# Shaping a nanobody against a DUF302 protein

The target is a DUF302 domain-containing protein from Actinomycetes. Its site combines a short strand, the adjoining loop and a helical surface.

Target sequence, possibly one domain of the protein: MNLRTRHLQVFGVIDHAAAARTAGLTMLFETVIVFGNPAVGTALMLADPRIGYDLPMRMLVRALPTGGSEIVYRDPMTLASEYDLADVVPVLEKLSSLLLDIADGIR

Starting nanobody: QVQLQESGGGLVQPGGSLRLSCAASGFNLSDYNMRWYRQAPGEEREFVAFIDPSGSLINYADSVKGRFTISRDNGKNTLYLQMNSLKPEDTAVYFCVAQTEFGGHSWGQGTQVTVSS

The predicted pose of the binder on its target:
């Protein structure tokens, strides 16, 4: 997954399997990537500052017991029902399209 | 198995109309955000229209506003796209997408729309 070629900044990576190992436990690969575009995030927070609780965007990549992997993320358009974002719905849709493209590219 | 199948595409003259359908099987459409995308040869996929599960939130790409209407009939487990005042630049393969709030998604097979005189 190449977030930087899509003008996205990676803010953090949470490797749950590695964290489990430090606790003496074992689990399948499960990693959260925290990312965003500061200009886009700012536009959303100017519309409703409380959305900062749900930003930046996150994707979960995890191994399946059957082999292969799965990507989990929340559709940004869902946030339009939780925050006052009417004026920035097109921004949310651009984010949704970007996440779909990234998810397809990993597969 | 979750599946989406589009139909209703075809060849139409500029100014004409088409209605696309997207029938879902293996799952209940009523729980999903639904979208139409399109892709012309050599182009990236382009967002066309969005409708949420209740039908209360709808969004269109600027290029199709006023000409296209997205709708859903949850009782028939089907998504629709009514396309009016078609232009040659609307020529593309059209895809429907079902997406959960947790990013799971399923794509349809695509249906070709060709607008040409």
């Amino acid at each position: 997954m190449n977030l930087r070629t899509r003008h996205l900044q990676v803010f953090g990576v949470i490797d749950h399997a590695a964290a489990a190992r430090t606790a003496g436990l074992t689990m399948l690969f499960e990693t959260v990537i925290v990312f965003g575009n500061p200009a886009v995030g700012t536009a959303l927070m100017l519309a409703d500052p409380r959305i900062g609780y749900d930003l930046p965007m996150r994707m979960l990549v995890r191994a399946l017991p059957t082999g292969g992997s799965e990507i989990v993320y929340r559709d940004p358009m869902t946030l339009a029902s939780e925050y006052d974002l009417a004026d920035v719905v097109p921004v949310l849709e651009k984010l949704s399209s970007l996440l779909l493209d990234i998810a397809d590219g990993i597969r | 198995q979750v599946q989406l199948q589009e139909s209703g595409g075809g060849l139409v003259q500029p100014g004409g109309s088409l209605r696309l359908s997207c029938a879902a099987s293996g799952f209940n459409l009523s729980d999903y955000n639904m979208r139409w995308y399109r892709q012309a040869p050599g182009e990236e996929r382009e967002f066309v229209a969005f409708i949420d599960p209740s039908g209360s939130l709808i969004n269109y790409a600027d290029s199709v506003k006023g000409r296209f209407t997205i709708s859903r009939d949850n009782g028939k487990n089907t998504l629709y796209l009514q396309m009016n005042s078609l232009k040659p630049e609307d020529t593309a393969v059209y895809f429907c997408v079902a997406q959960t709030e947790f990013g799971g998604h399923s794509w349809g097979q695509g249906t070709q729309v060709t607008v040409s005189s």

All structures and shifts in binding here are computed predictions, with no measurement to confirm them. Numbering is sequential along each chain, without an antibody scheme.

Initially, binder R35 forms salt bridges with target D75 and E93, and CDR2 covers target M77 and V89. CDR3 runs alongside target Y73, while the framework meets the helical surface. Each mutant alters the baseline, the best nanobody so far, and its substitutions carry forward only if it ranks higher.

## CDR1, CDR2 and CDR3 around the target loop

What happens with R35L and G103W together? The mutant ranks far lower, and it cannot be placed reliably on the target. Leucine cannot make arginine's salt bridges, and tryptophan adds bulk where glycine's backbone hydrogen-bonds to that of target Y73. Either could be responsible.

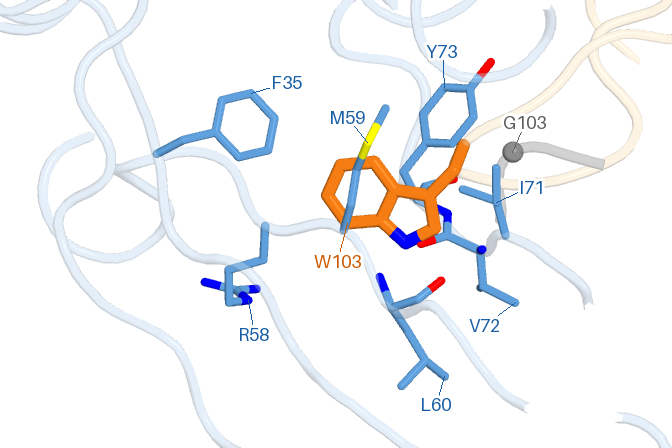
G103W, with the mutant overlaid on the earlier pose, shows the old residue in gray, the new in orange and target residues, including I71, V72 and Y73, in blue. These views use one predicted model apiece and draw its polar contacts as dashes; only those that persist from model to model count as bonds in the text.

How do L57Y, T100I and G103K fare? They are predicted to be strongly deleterious. Binder position 57 shifts from target M77 to A80, and position 100 gives up a faint contact with target D75. Both position 103 and binder Q99 lose their hydrogen bonds to target Y73, suggesting that CDR3 is dislodged.

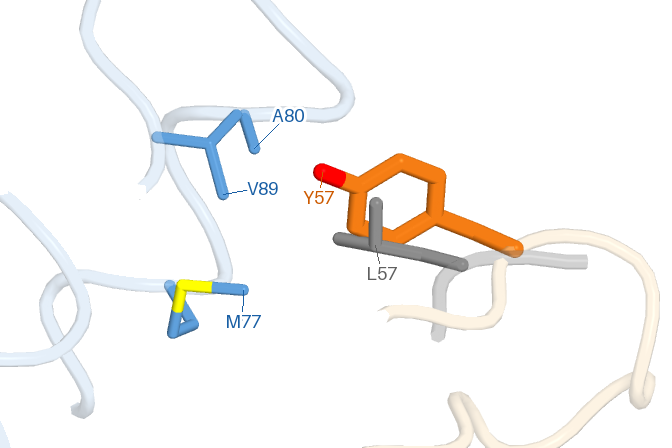
L57Y is shown with target M77, A80 and V89.

What about N33L, F50K and E101Y? This mutant also ranks far lower, with no dependable model of the complex. Leucine cannot reproduce asparagine's hydrogen bond to target D75, lysine puts charge where phenylalanine covers target M77, and tyrosine enlarges a residue that skims the target loop. Their effects cannot be separated.

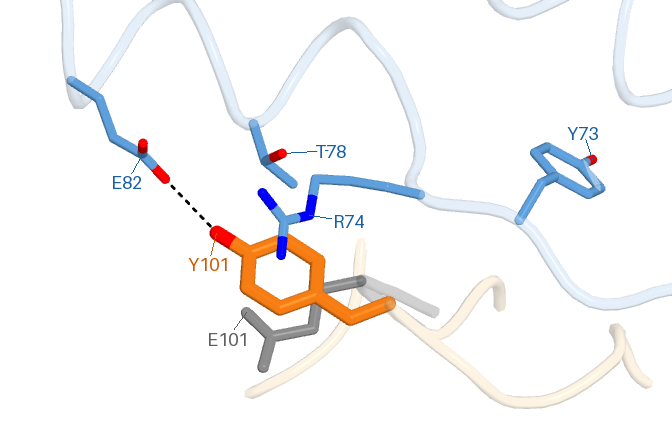
E101Y appears beside target Y73, R74, T78 and E82.

Where do T100P and F102Y take the design? It ranks higher, and both enter the baseline. Proline, like threonine, only brushes target D75, but tyrosine settles against target V72 and R74, which phenylalanine merely grazes. Binder H105 also gains a hydrogen bond to target Y73. Closer packing, a stiffer CDR3 or both may contribute.

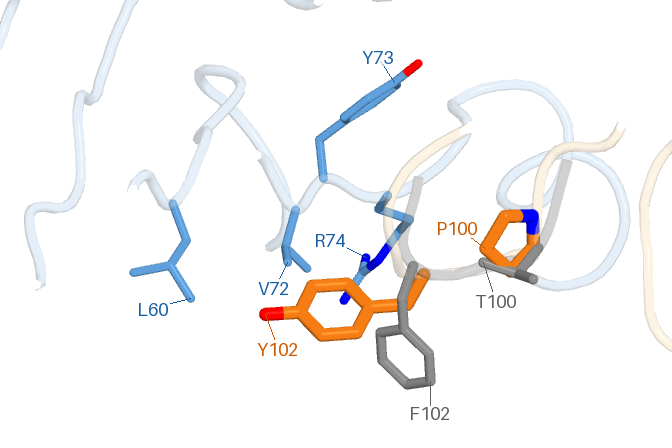
F102Y and T100P are shown with target L60, V72, Y73 and R74.

## The methionine patch and the backbone pairing

What would you expect from F50V, E101N and G103M? The prediction is strongly deleterious. Valine contacts target E93 instead of M77, and positions 101 and 103 lose the baseline's backbone hydrogen bonds to target D75 and Y73. Binder L57 and H105 shed contacts too. A new bond from binder Q99 to the backbone of target S96 apparently cannot compensate.

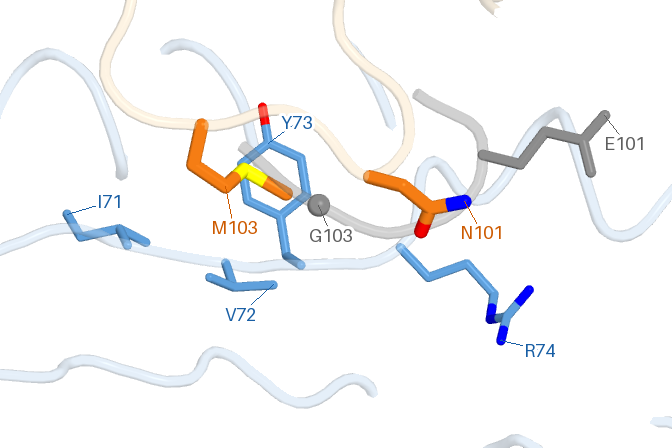
E101N and G103M appear near target I71, V72, Y73 and R74, with the old binder overlaid on the new pose.

Suppose three side chains grow, through V97L, Q99Y and G103Y? The mutant ranks lower. Positions 97 and 99 now rest against target L100, but positions 99 and 103 stop hydrogen-bonding to target Y73. Extra hydrophobic contact seems a poor exchange for those bonds.

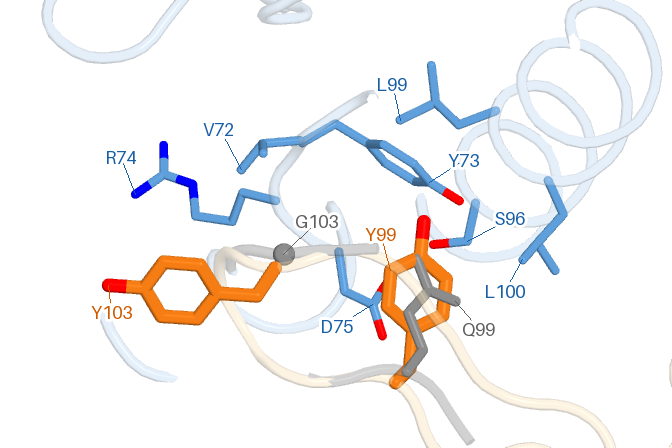
Q99Y and G103Y are drawn with target residues including V72, Y73, D75 and L100.

How do F50Y, L57Q and G103A compare? They rank below the baseline. Tyrosine stays on target M77, but polar glutamine hardly reaches it. Alanine lacks glycine's backbone bond to target Y73, and binder H105 loses its bonds to target Y73 and D104. Even a methyl group may crowd position 103.

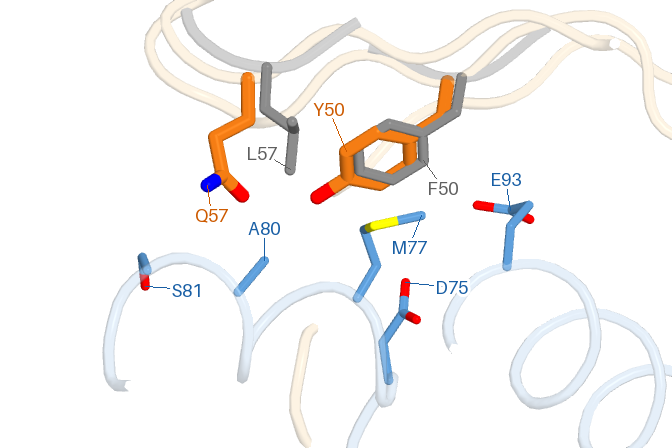
F50Y and L57Q appear with target D75, M77, A80, S81 and E93.

And L57I with G103N? The pair is predicted to be deleterious. Isoleucine leaves target M77 for A80 and S81, while asparagine grazes target V72 and forfeits the backbone pairing. Glycine's small size or flexibility plausibly lets the two backbones meet.

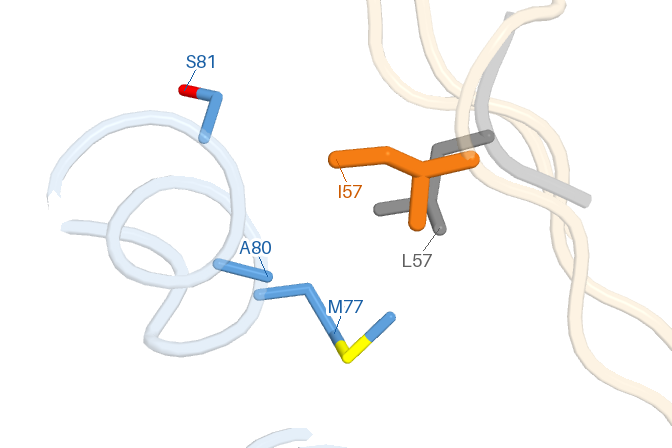
L57I is shown beside target M77, A80 and S81.

What follows from L57Y, Q99G and E101K? The mutant ranks far lower, and its placement is too uncertain to interpret. Glycine removes a side chain that hydrogen-bonds to target Y73, tyrosine adds bulk at target M77, and lysine reverses the charge beside target T78.

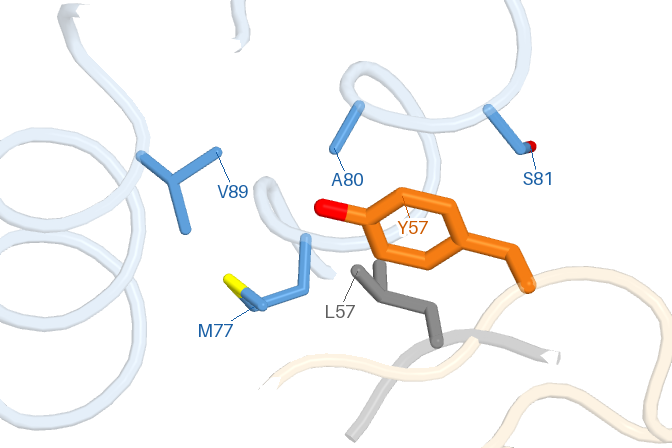
L57Y is drawn with target M77, A80, S81 and V89.

## The flanks of CDR3

Do N59S and H105Y change the ranking? Yes, the mutant ranks lower. The shorter serine nearly loses touch with target V89. Tyrosine spreads over target A103 and D104, hydrogen-bonding to the latter's backbone and side chain, but lacks histidine's bond to target Y73. The losses may outweigh the broader contact.

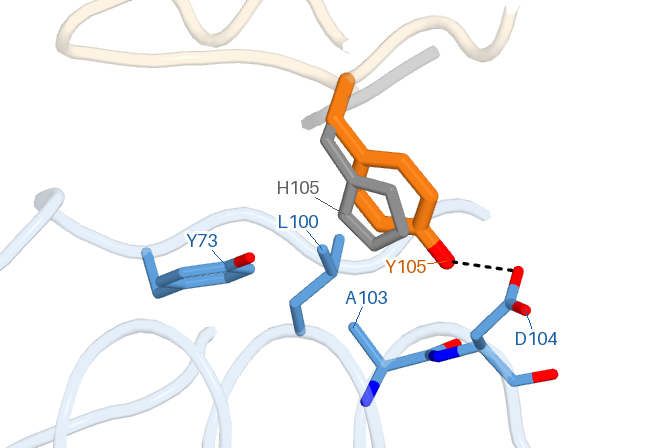
H105Y appears among target Y73, L100, A103 and D104.

What do Q99H and G104P do? They are predicted to be beneficial and join the baseline. Where glutamine hydrogen-bonds to target Y73, histidine bonds to both its backbone and target D75. Proline, like glycine, only skims the target strand, so any contribution may come through loop shape. Binder N33 and L57 also gain packing against target D75 and V89, respectively.

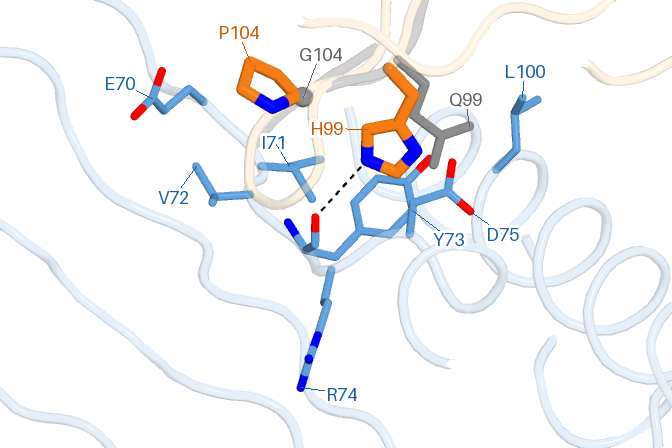
Q99H and G104P are shown with target E70 through D75 and L100.

## The middle of CDR3 and the surrounding contacts

Where would you place L57F with E101P? The pair is predicted to be neutral, so the baseline stands. Phenylalanine keeps target M77 and V89 and adds A80. Proline preserves the backbone bond to target D75 and packing against T78, while removing a negative charge near target E82. Lost packing by binder Y102 and W107 may offset these gains.

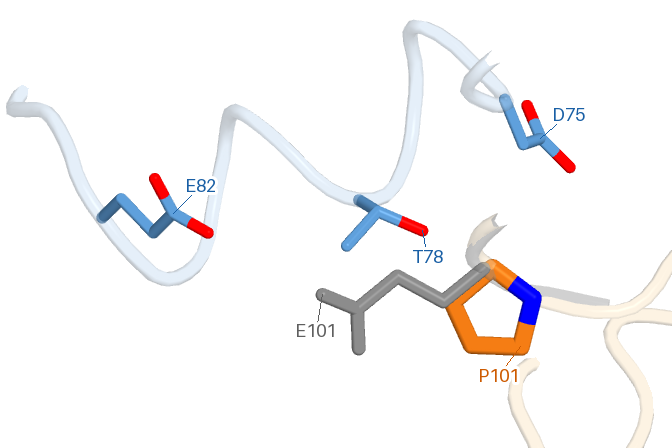
E101P is drawn beside target D75, T78 and E82.

How does the design respond to H99Y and Y102R? It ranks lower. Tyrosine at 99 reaches target L100 and the backbone of S96 but surrenders histidine's bonds to the target loop. Arginine loses the packing along target V72, Y73 and R74, and the like charge of that last residue probably repels it.

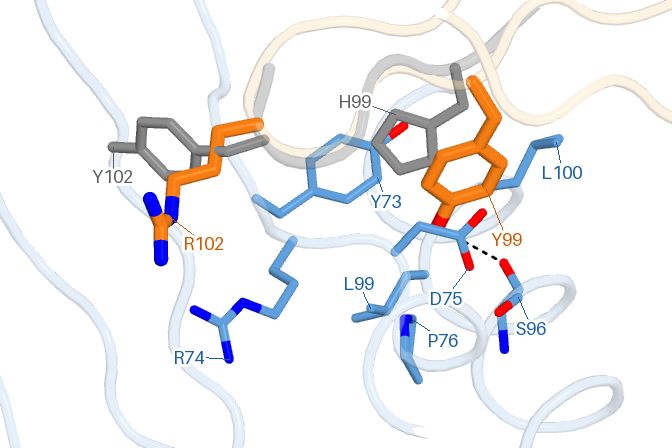
H99Y and Y102R appear with target residues including Y73, R74, D75 and S96.

What if the same positions take H99I and Y102F? The predicted effect is deleterious. Phenylalanine keeps tyrosine's packing partners, whereas isoleucine lies against target D75 and L100 without hydrogen bonds. That points toward position 99, although neither substitution is tested alone.

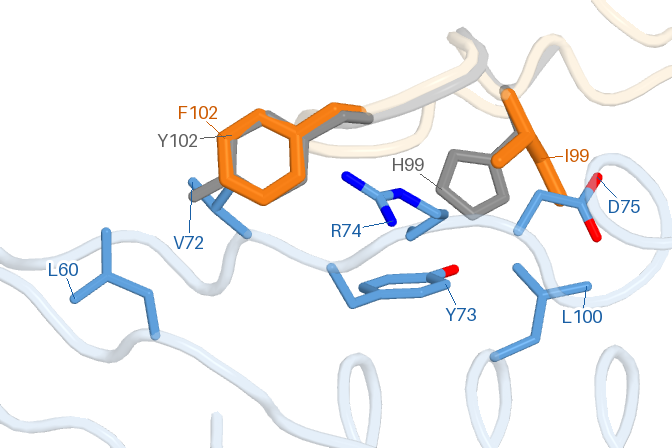
Y102F and H99I are shown with target residues including V72, Y73, R74 and D75.

What comes of F50L, L57I and E101L? The mutant ranks below the baseline. Leucine at 50 still meets target M77, and leucine at 101 retains target D75 and T78. Isoleucine, however, trades target M77 and V89 for A80, and binder N33 loses a hydrogen bond to target T78. Either loss could matter.

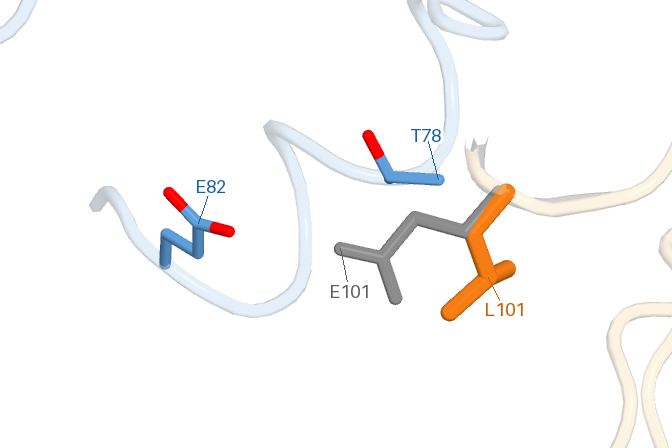
E101L appears next to target T78 and E82.

How about R35N, V97I and G103Y? This combination ranks far lower. Asparagine offers a hydrogen bond to target D75 in place of arginine's salt bridges. Isoleucine and tyrosine both press against target L100, and tyrosine bonds to target D104, but the backbone pairing with target Y73 disappears. Added packing again seems unable to replace the polar anchors.

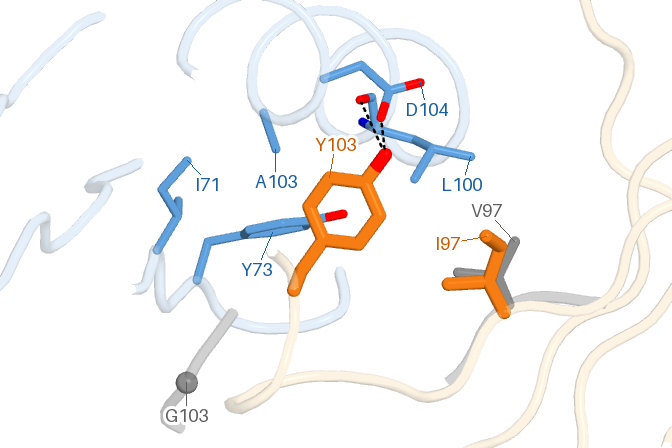
G103Y and V97I appear with target I71, Y73, L100, A103 and D104, with the old binder overlaid on the new pose.

What is the effect of G55S, E101A and Y102L? They are predicted to be beneficial, and all are kept. Position 55 makes no lasting contact before or after. Alanine retains the backbone bond to target D75 and packing against T78, and leucine covers target V72, Y73 and R74 as tyrosine does. Relief of repulsion from target E82 may help, but other mutants remove that charge without improving, so the contacts leave the gain partly unexplained.

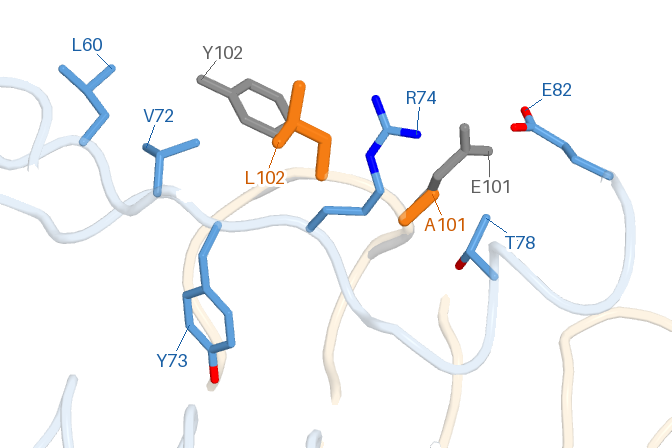
E101A and Y102L are drawn with target residues including V72, R74, T78 and E82.

## The whole interface

The best design carries G55S, Q99H, T100P, E101A, F102L and G104P, and it ranks far higher than the starting nanobody.

Its sequence: QVQLQESGGGLVQPGGSLRLSCAASGFNLSDYNMRWYRQAPGEEREFVAFIDPSSSLINYADSVKGRFTISRDNGKNTLYLQMNSLKPEDTAVYFCVAHPALGPHSWGQGTQVTVSS

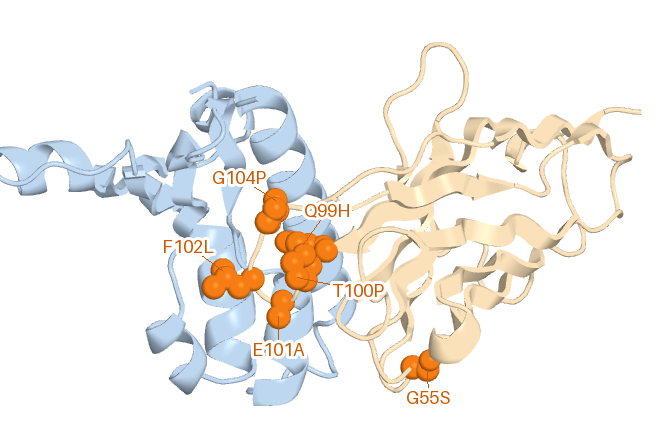
The final complex shows the target in pale blue and the binder in pale orange, with side chains that differ from the start as orange spheres.

The predictions favor a CDR3 whose backbone pairs with target Y73 and D75. That means glycine at binder position 103, with hydrogen-bonding histidines at 99 and 105. Alanine suits binder position 101, an uncharged packing residue suits 102, and prolines fit at 100 and 104. Since the substitutions come in groups, these individual preferences are inferences.

Around that loop, the favored binder keeps R35 between target D75 and E93, N33 bonded to target D75 and T78, hydrophobic F50 and L57 on target M77, and N59 against target V89. Framework residues Y37, R45, F47 and W107 hold the helical surface, though none is varied.

The predictions argue against adding a side chain at binder position 103, removing the charge at 35, placing a positive charge beside target R74, or trading hydrogen bonds to the target loop for bulk against target L100.